# Designing a minibinder for precorrin-2 dehydrogenase

The target is precorrin-2 dehydrogenase from an Acidobacteriota bacterium, or possibly one domain of it.

Target sequence: MKSFMPVSIEVSKARIVIIGGGKVAHRKLRTIVQYANDIHVYAPEILPEIKLLPVSWTECPYSDDLLTEASLVYACTNDSDLNRRICQNGKNMGALVSSASDSGDCDFLSPAIFQHENMSVAVSSNGRQVRNSIIWRDAIRAFILEDLIHRR

Starting binder: QNNIFARILSLVTLAEGDIKEAIKELRELLEEVKKNHRDTEEGEFAIRFIEFLLRKLEEKLAQ

Backbone model:
């Protein structure tokens, strides 16, 4: 069983590559854009919502050379075999990789994150109770935002 | 010491399936914290969190 320890990764100069242009990629990108600056999305078709984010994007099929120089790779296609290949290639090129399909392929997971100014709150269940992590994050966010407004 | 915040958040999870039971248990936890933990920053923060959650859940139940 893999074990995923919560850590903060320095990403101000990191090249981050997302393979996939659907709803899963969009959810991850909404968090990633809060922290990173060099983000490139590759997929045959990319949702308009993604194109509105502060990211670079290219509509194309996957090829292994798209991962060149990546620090972090997110494999977010709807094809689990392709996601495994992306992760294997990313690891071989020295990137840390995460798959939407199989935590067994992952070097890291995407926790449920809330950022406010310089503070980040991340809730992780080691990938075992993802829905509960989201419920906890949303409750914490709602309380913190309201408590900050009403503090004396 | 039990982890008060994990207990609070477990009751938020319970509220997804049984909002009335979650409200009941949050009220019981609130009284426990007021009795045993009020003199700490952790306890005072927990009281505010529970009271916030009760307000939101009771509003949701009234809808």
């Amino acid at each position: 069983m893999k074990s995923f320890m919560p850590v903060s990764i320095e990403v101000s100069k990191a090249r981050i590559v997302i393979i996939g242009g659907g709803k899963v990629a969009h959810r991850k990108l909404r968090t990633i854009v809060q922290y990173a600056n060099d983000i490139h999305v590759y997929a045959p078709e990319i949702l308009p919502e993604i194109k509105l984010l502060p990211v670079s994007w290219t509509e194309c099929p996957y090829s292994d050379d798209l991962l060149t120089e990546a620090s972090l790779v997110y494999a977010c296609t709807n094809d689990s075999d392709l996601n495994r290949r992306i992760c294997q290639n990313g690891k071989n090129m020295g990137a840390l990789v995460s798959s939407a399909s199989d935590s067994g392929d992952c070097d890291f997971l995407s926790p449920a994150i809330f950022q406010h100014e310089n503070m980040s709150v991340a809730v992780s269940s080691n990938g075992r109770q993802v829905r509960n992590s989201i419920i906890w994050r949303d409750a914490i966010r709602a309380f913190i935002l309201e408590d900050l407004i009403h503090r004396r | 010491q039990n982890n008060i915040f994990a207990r609070i958040l477990s009751l938020v999870t319970l509220a997804e399936g049984d909002i009335k039971e979650a409200i009941k248990e949050l009220r019981e936890l609130l009284e426990e914290v007021k009795k045993n933990h009020r003199d700490t920053e952790e306890g005072e923060f927990a009281i505010r969190f529970i009271e916030f959650l009760l307000r939101k859940l009771e509003e949701k139940l009234a809808q």

All structures and binding effects described here are predicted by computer rather than measured in a lab.

## 1. What do R48L and R55M do?

Prediction: Binding is greatly reduced, so the starting design remains the incumbent, the best so far. On binder helix 3, R48 lies against target F143 and forms a salt bridge with target D147, while R55 pairs with target E146. Neutral replacements cannot form those bridges, which may be why no reliable binding pose emerges.

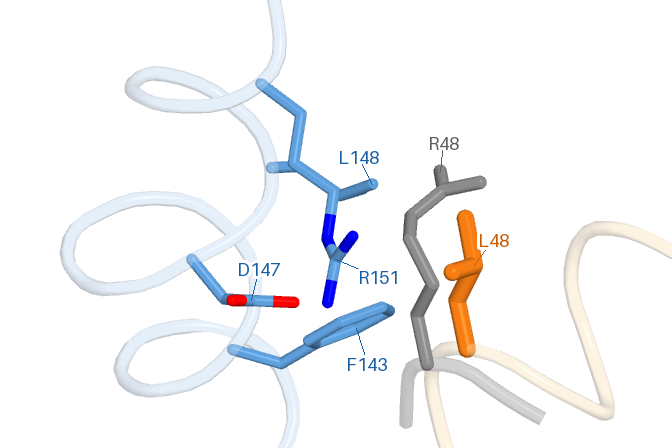
R48L near target F143, D147, L148 and R151, with the old side chain gray, the new one orange and target residues blue. Each close-up shows one of several predicted models, with close polar atoms joined by dashes; a bond that most other predictions lack is treated as absent in the text.

## 2. What if E16R and R55E reverse two charges?

Prediction: The pair reduces binding. Position 16, on binder helix 1, still touches target I135 but loses its salt bridge to target R131. Binder E55 no longer pairs with target E146, plausibly because both are negative.

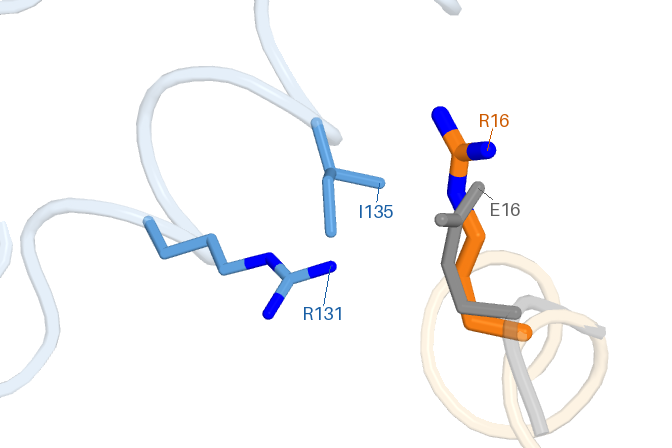
E16R beside target R131 and I135.

## 3. How does E16K fare alone?

Prediction: Binding is essentially unchanged, and the incumbent stays. Lysine keeps the contact with target I135 and gives up the bridge to target R131. That bridge therefore seems dispensable, which points to R55E as the likelier problem in the previous variant.

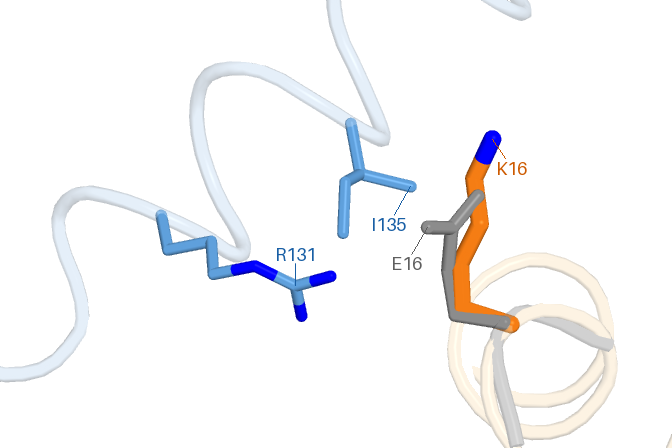
E16K with target R131 and I135.

## 4. What happens when T13V joins E16K?

Prediction: Binding is improved, and both swaps enter the incumbent. On helix 1, binder T13 hydrogen-bonds to target W136, whereas valine rests against target N132 and I135. Binder V12 also gains contact with I135, although binder L9 loses its backbone hydrogen bond to W136.

Since E16K alone is neutral, T13V probably drives the gain. Valine has a methyl where threonine has a hydroxyl, which may suit the greasy surface around target I135.

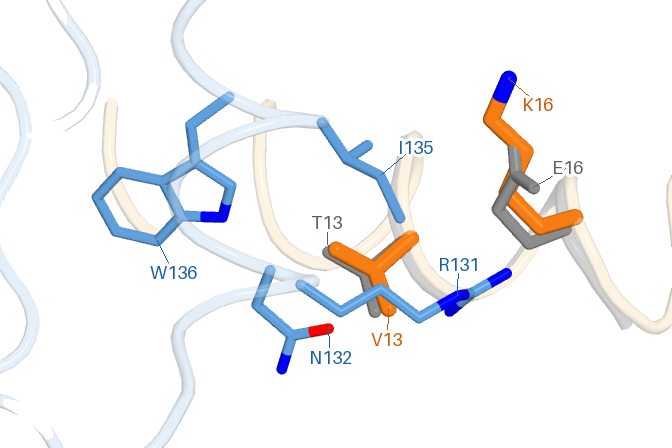
T13V and E16K among target R131, N132, I135 and W136.

## 5. Does L9I make a difference?

Prediction: Binding is sharply reduced. Binder L9, on helix 1, nestles against target W136 and I140, but the isoleucine variant has no dependable pose. Isoleucine is the same size as leucine and branches closer to the backbone, so shape appears to matter here.

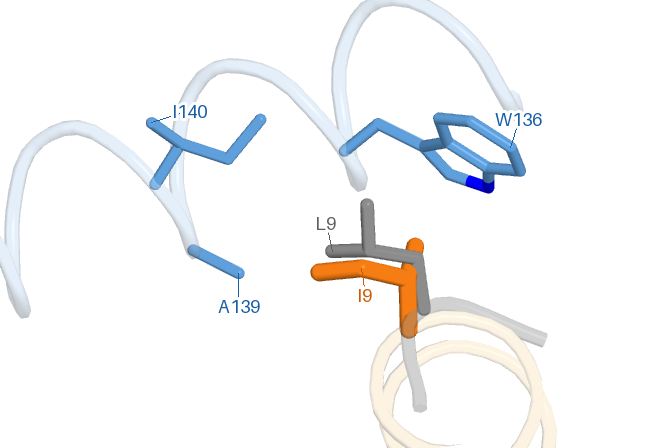
L9I facing target W136, A139 and I140.

## 6. What about L9I with V13S?

Prediction: This variant also shows greatly reduced binding. It cannot be placed with confidence, leaving no clear counterpart to binder V13's contacts with target N132 and I135. L9I is damaging enough alone that the effect of the small, polar serine is unknown.

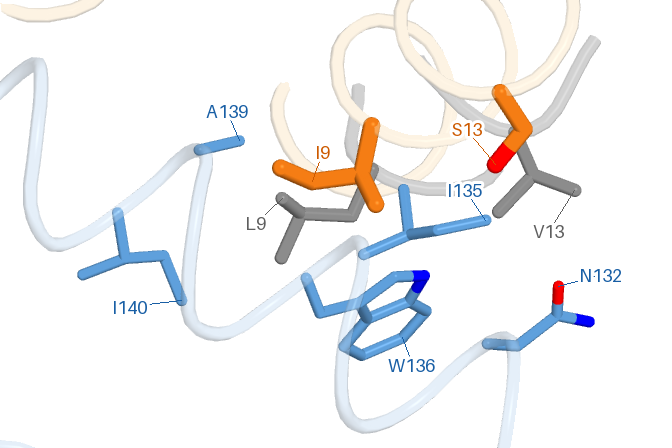
L9I and V13S alongside target N132, I135, W136, A139 and I140.

## 7. How do F49M and F52R play out?

Prediction: Together they reduce binding substantially. On the incumbent's helix 3, F49 covers target A139 and F143, while F52 meets target A142, F143 and E146. With a flexible chain and a charged one instead, no convincing pose remains, suggesting that one or both rings anchor this helix.

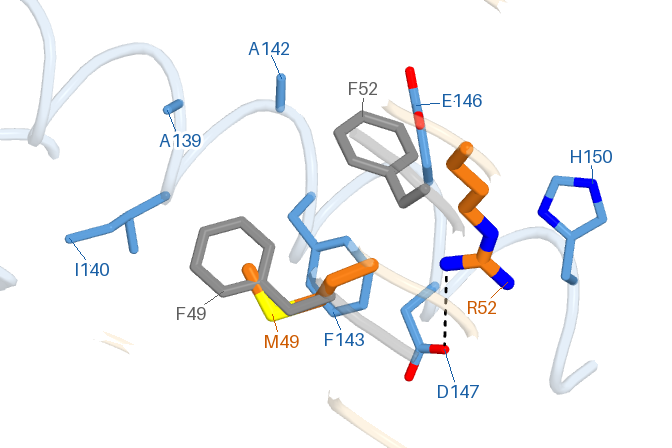
F49M and F52R near target A139, I140, A142, F143, E146, D147 and H150.

## 8. What comes of V12L and F45Y?

Prediction: Binding is strongly reduced. On binder helix 1, the larger L12 keeps target I135 but loses A139. On helix 3, the hydroxyl-bearing Y45 touches target L148 in place of F143. Either change could be responsible.

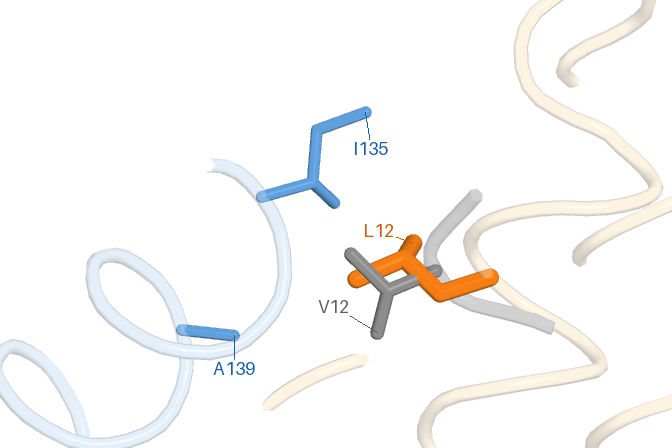
V12L next to target I135 and A139.

## 9. Where does F45I lead?

Prediction: Binding is improved, so I45 joins the incumbent. Both the old ring and the new isoleucine lean on target F143. A smaller hydrophobic side chain may fit more comfortably, but the contacts alone do not explain the gain.

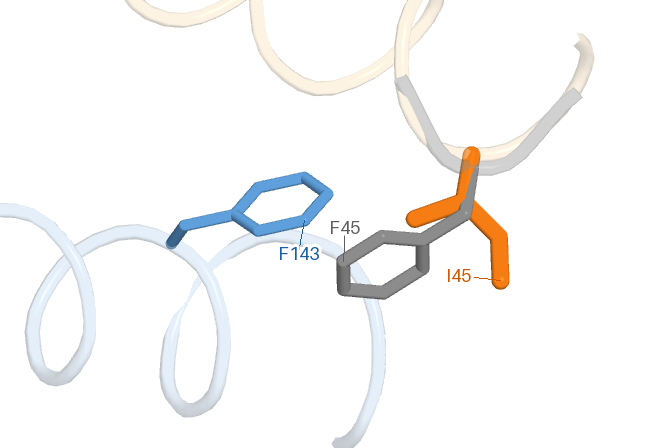
F45I beside target F143.

## 10. What is the effect of L9M with F49L?

Prediction: The result is reduced binding. Binder M9 holds target W136 but loses I140, and binder L49 holds target F143 but loses A139. Binder F5 picks up W136 and I140, yet binder V12 and I45 lose their packing, hinting that the whole interface shifts.

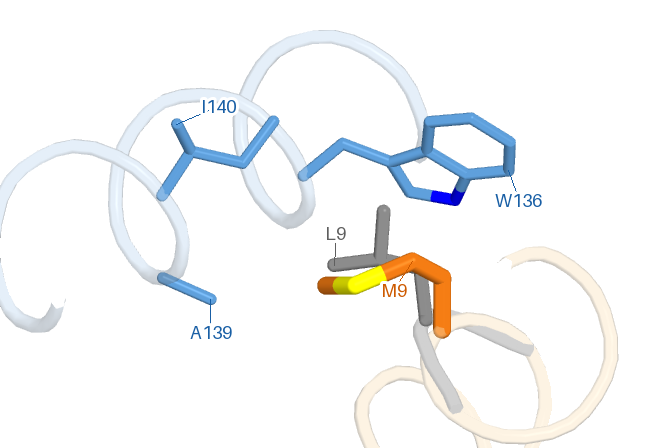
L9M with target W136, A139 and I140.

## 11. How does the binder respond to V12Y and V13T?

Prediction: Its binding is reduced. Binder Y12 retains target I135 and A139, while binder T13 keeps I135 but loses target N132. The cost could lie in tyrosine's bulk, threonine's polarity or both.

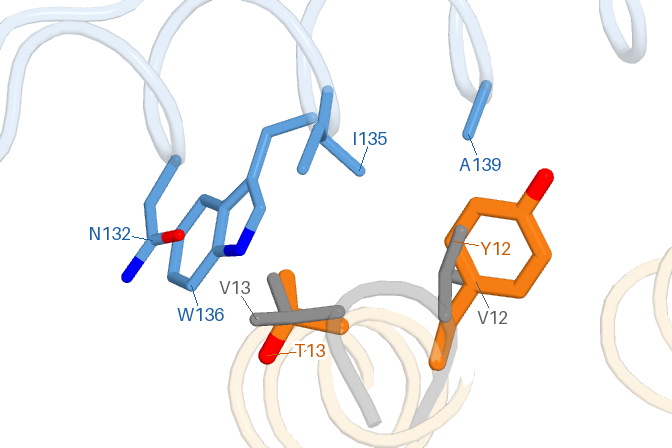
V12Y and V13T near target N132, I135, W136 and A139.

## 12. What if R48F accompanies F49L?

Prediction: Binding is heavily reduced, with no trustworthy pose. Phenylalanine cannot reproduce binder R48's salt bridge to target D147, and leucine removes the ring that lies over target A139 and F143. Either loss could matter.

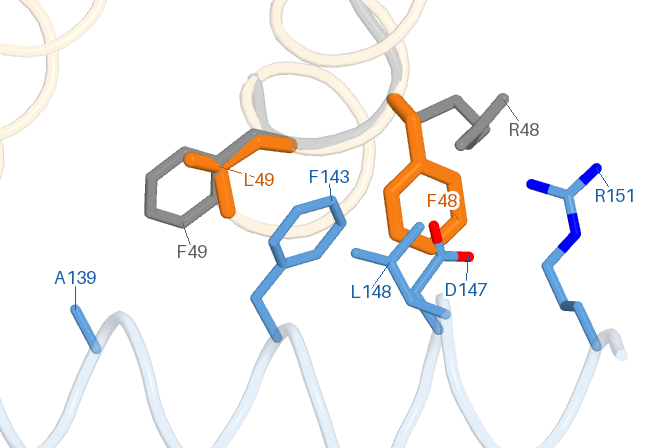
R48F and F49L, overlaid on the incumbent's pose, with target A139, F143, D147, L148 and R151.

## 13. What do A6G and F49Q change?

Prediction: They greatly reduce binding and leave the pose uncertain. Binder A6, on helix 1, only grazes target W136, though glycine can loosen a helix. Glutamine at binder position 49 offers a polar amide to nonpolar target A139 and F143, a likely mismatch.

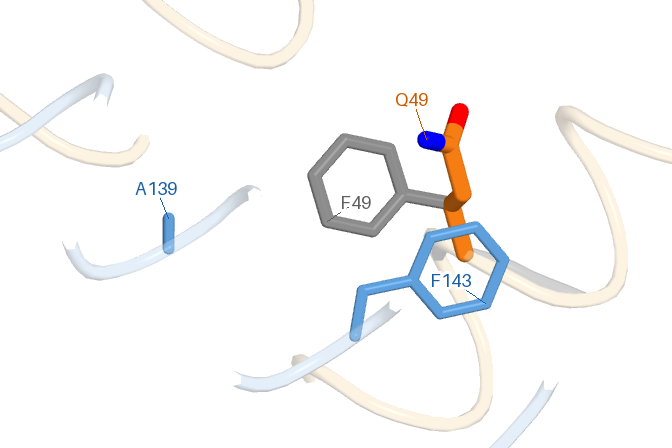
F49Q, superimposed on the incumbent's pose, near target A139 and F143.

## 14. Does V13I matter?

Prediction: Binding is reduced. Binder I13 keeps target N132 but trades I135 for W136, and binder V12 loses I135 too. One extra carbon seems enough to disturb the fit in this patch.

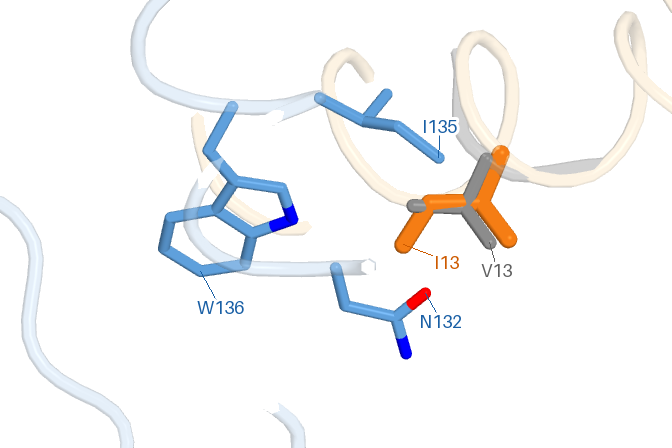
V13I among target N132, I135 and W136.

## 15. What follows from H37Q?

Prediction: Binding is about unchanged, and the swap is not kept. Binder position 37 sits in a loop where neither histidine nor glutamine makes lasting contact with the target, which probably explains the indifference.

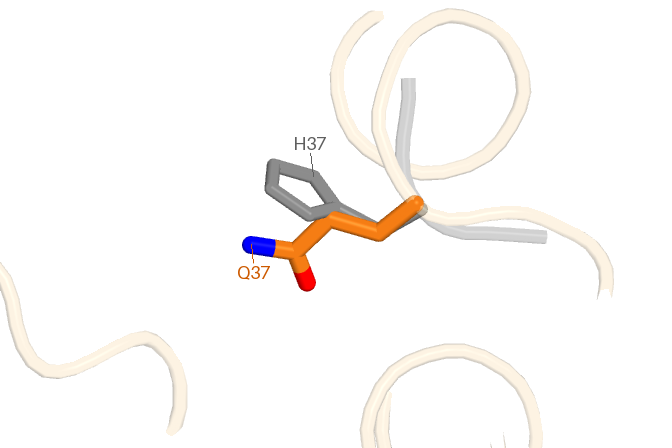
H37Q, with no target residue close enough to show.

## 16. How do N2E and S10N fare?

Prediction: The pair improves binding, and both swaps pass into the incumbent. Binder position 2, in a loop, has no stable target contact before or after. Position 10, on helix 1, just brushes target W136 either way. These contacts do not account for the gain, and neither swap can be credited alone.

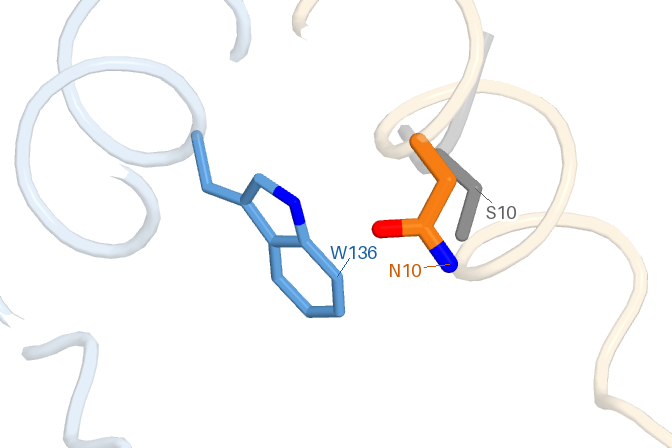
S10N near target W136.

## 17. What happens with V13P and F49I?

Prediction: Binding is severely reduced, and no clear pose emerges. Proline lacks a backbone hydrogen-bond donor and may distort binder helix 1 where it meets target N132 and I135. Isoleucine meanwhile removes the aromatic surface facing target A139 and F143.

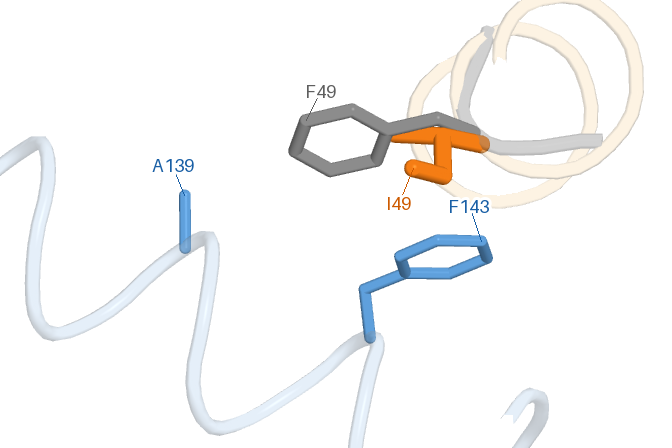
F49I, placed on the incumbent's pose, with target A139 and F143.

## 18. What about V13M and F49Y?

Prediction: Here too binding is greatly reduced, without a reliable pose. Methionine is longer than the valine beside target N132 and I135, and tyrosine adds a hydroxyl to the ring beside target A139 and F143. Crowding at either site is plausible.

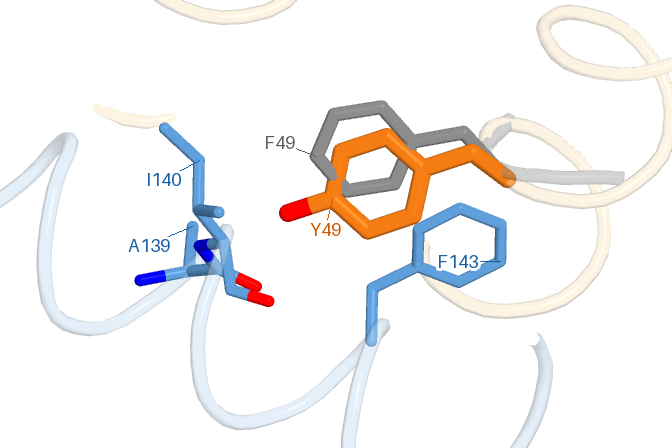
F49Y, overlaid on the incumbent's pose, with target A139, I140 and F143.

## 19. What does V12L do on its own?

Prediction: It reduces binding sharply. As in variant 8, binder L12 keeps target I135 and loses A139, so that earlier drop need not involve F45Y. Valine's compact shape appears better suited to this spot.

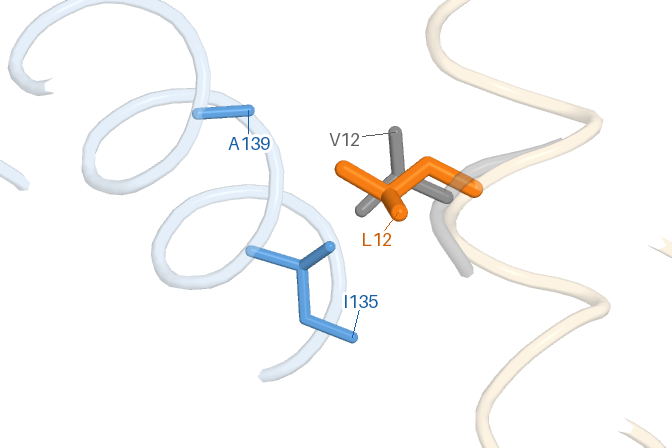
V12L beside target I135 and A139.

## What this target wants from a binder

The best design is variant 16, which carries N2E, S10N, T13V, E16K and F45I. Its predicted binding is greatly improved over the start, and its interface is modelled with confidence.

Final binder: QENIFARILNLVVLAKGDIKEAIKELRELLEEVKKNHRDTEEGEIAIRFIEFLLRKLEEKLAQ

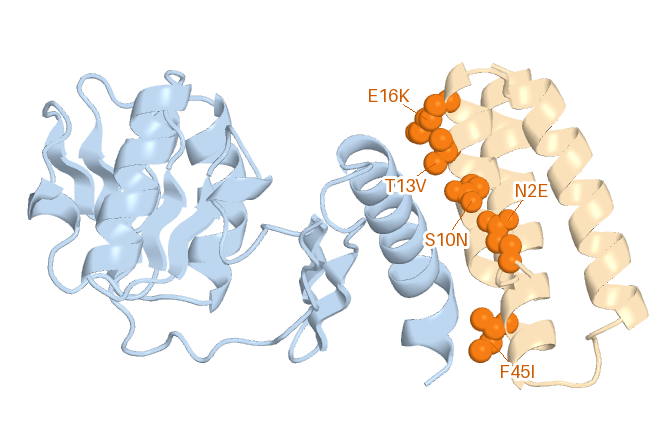
The final complex, with the target pale blue, the binder pale orange and side chains that differ from the start as orange spheres.

The predictions favor closely fitted hydrophobic side chains on two binder helices. On helix 1, that means leucine at 9 against target W136 and I140, and compact valines at 12 and 13 around target I135. On helix 3, it means isoleucine at 45 and phenylalanines at 49 and 52, all gathered around target F143.

They also favor keeping binder R48, R55 and K56 positive. In the final model, R48 pairs with target D147 and K56 with target E146, while R55's initial bridge is absent. The case for these charges and the two rings is less direct, because K56 is never swapped and the others change only alongside a second swap. Binder position 16 tolerates either charge, and E2 and N10 help as a pair for unclear reasons.

The predictions argue against removing those rings or positive charges, adding bulk at binder positions 12 and 13, or moving the branch point at 9. Even swaps as conservative as L9I and V12L carry a large cost in predicted binding.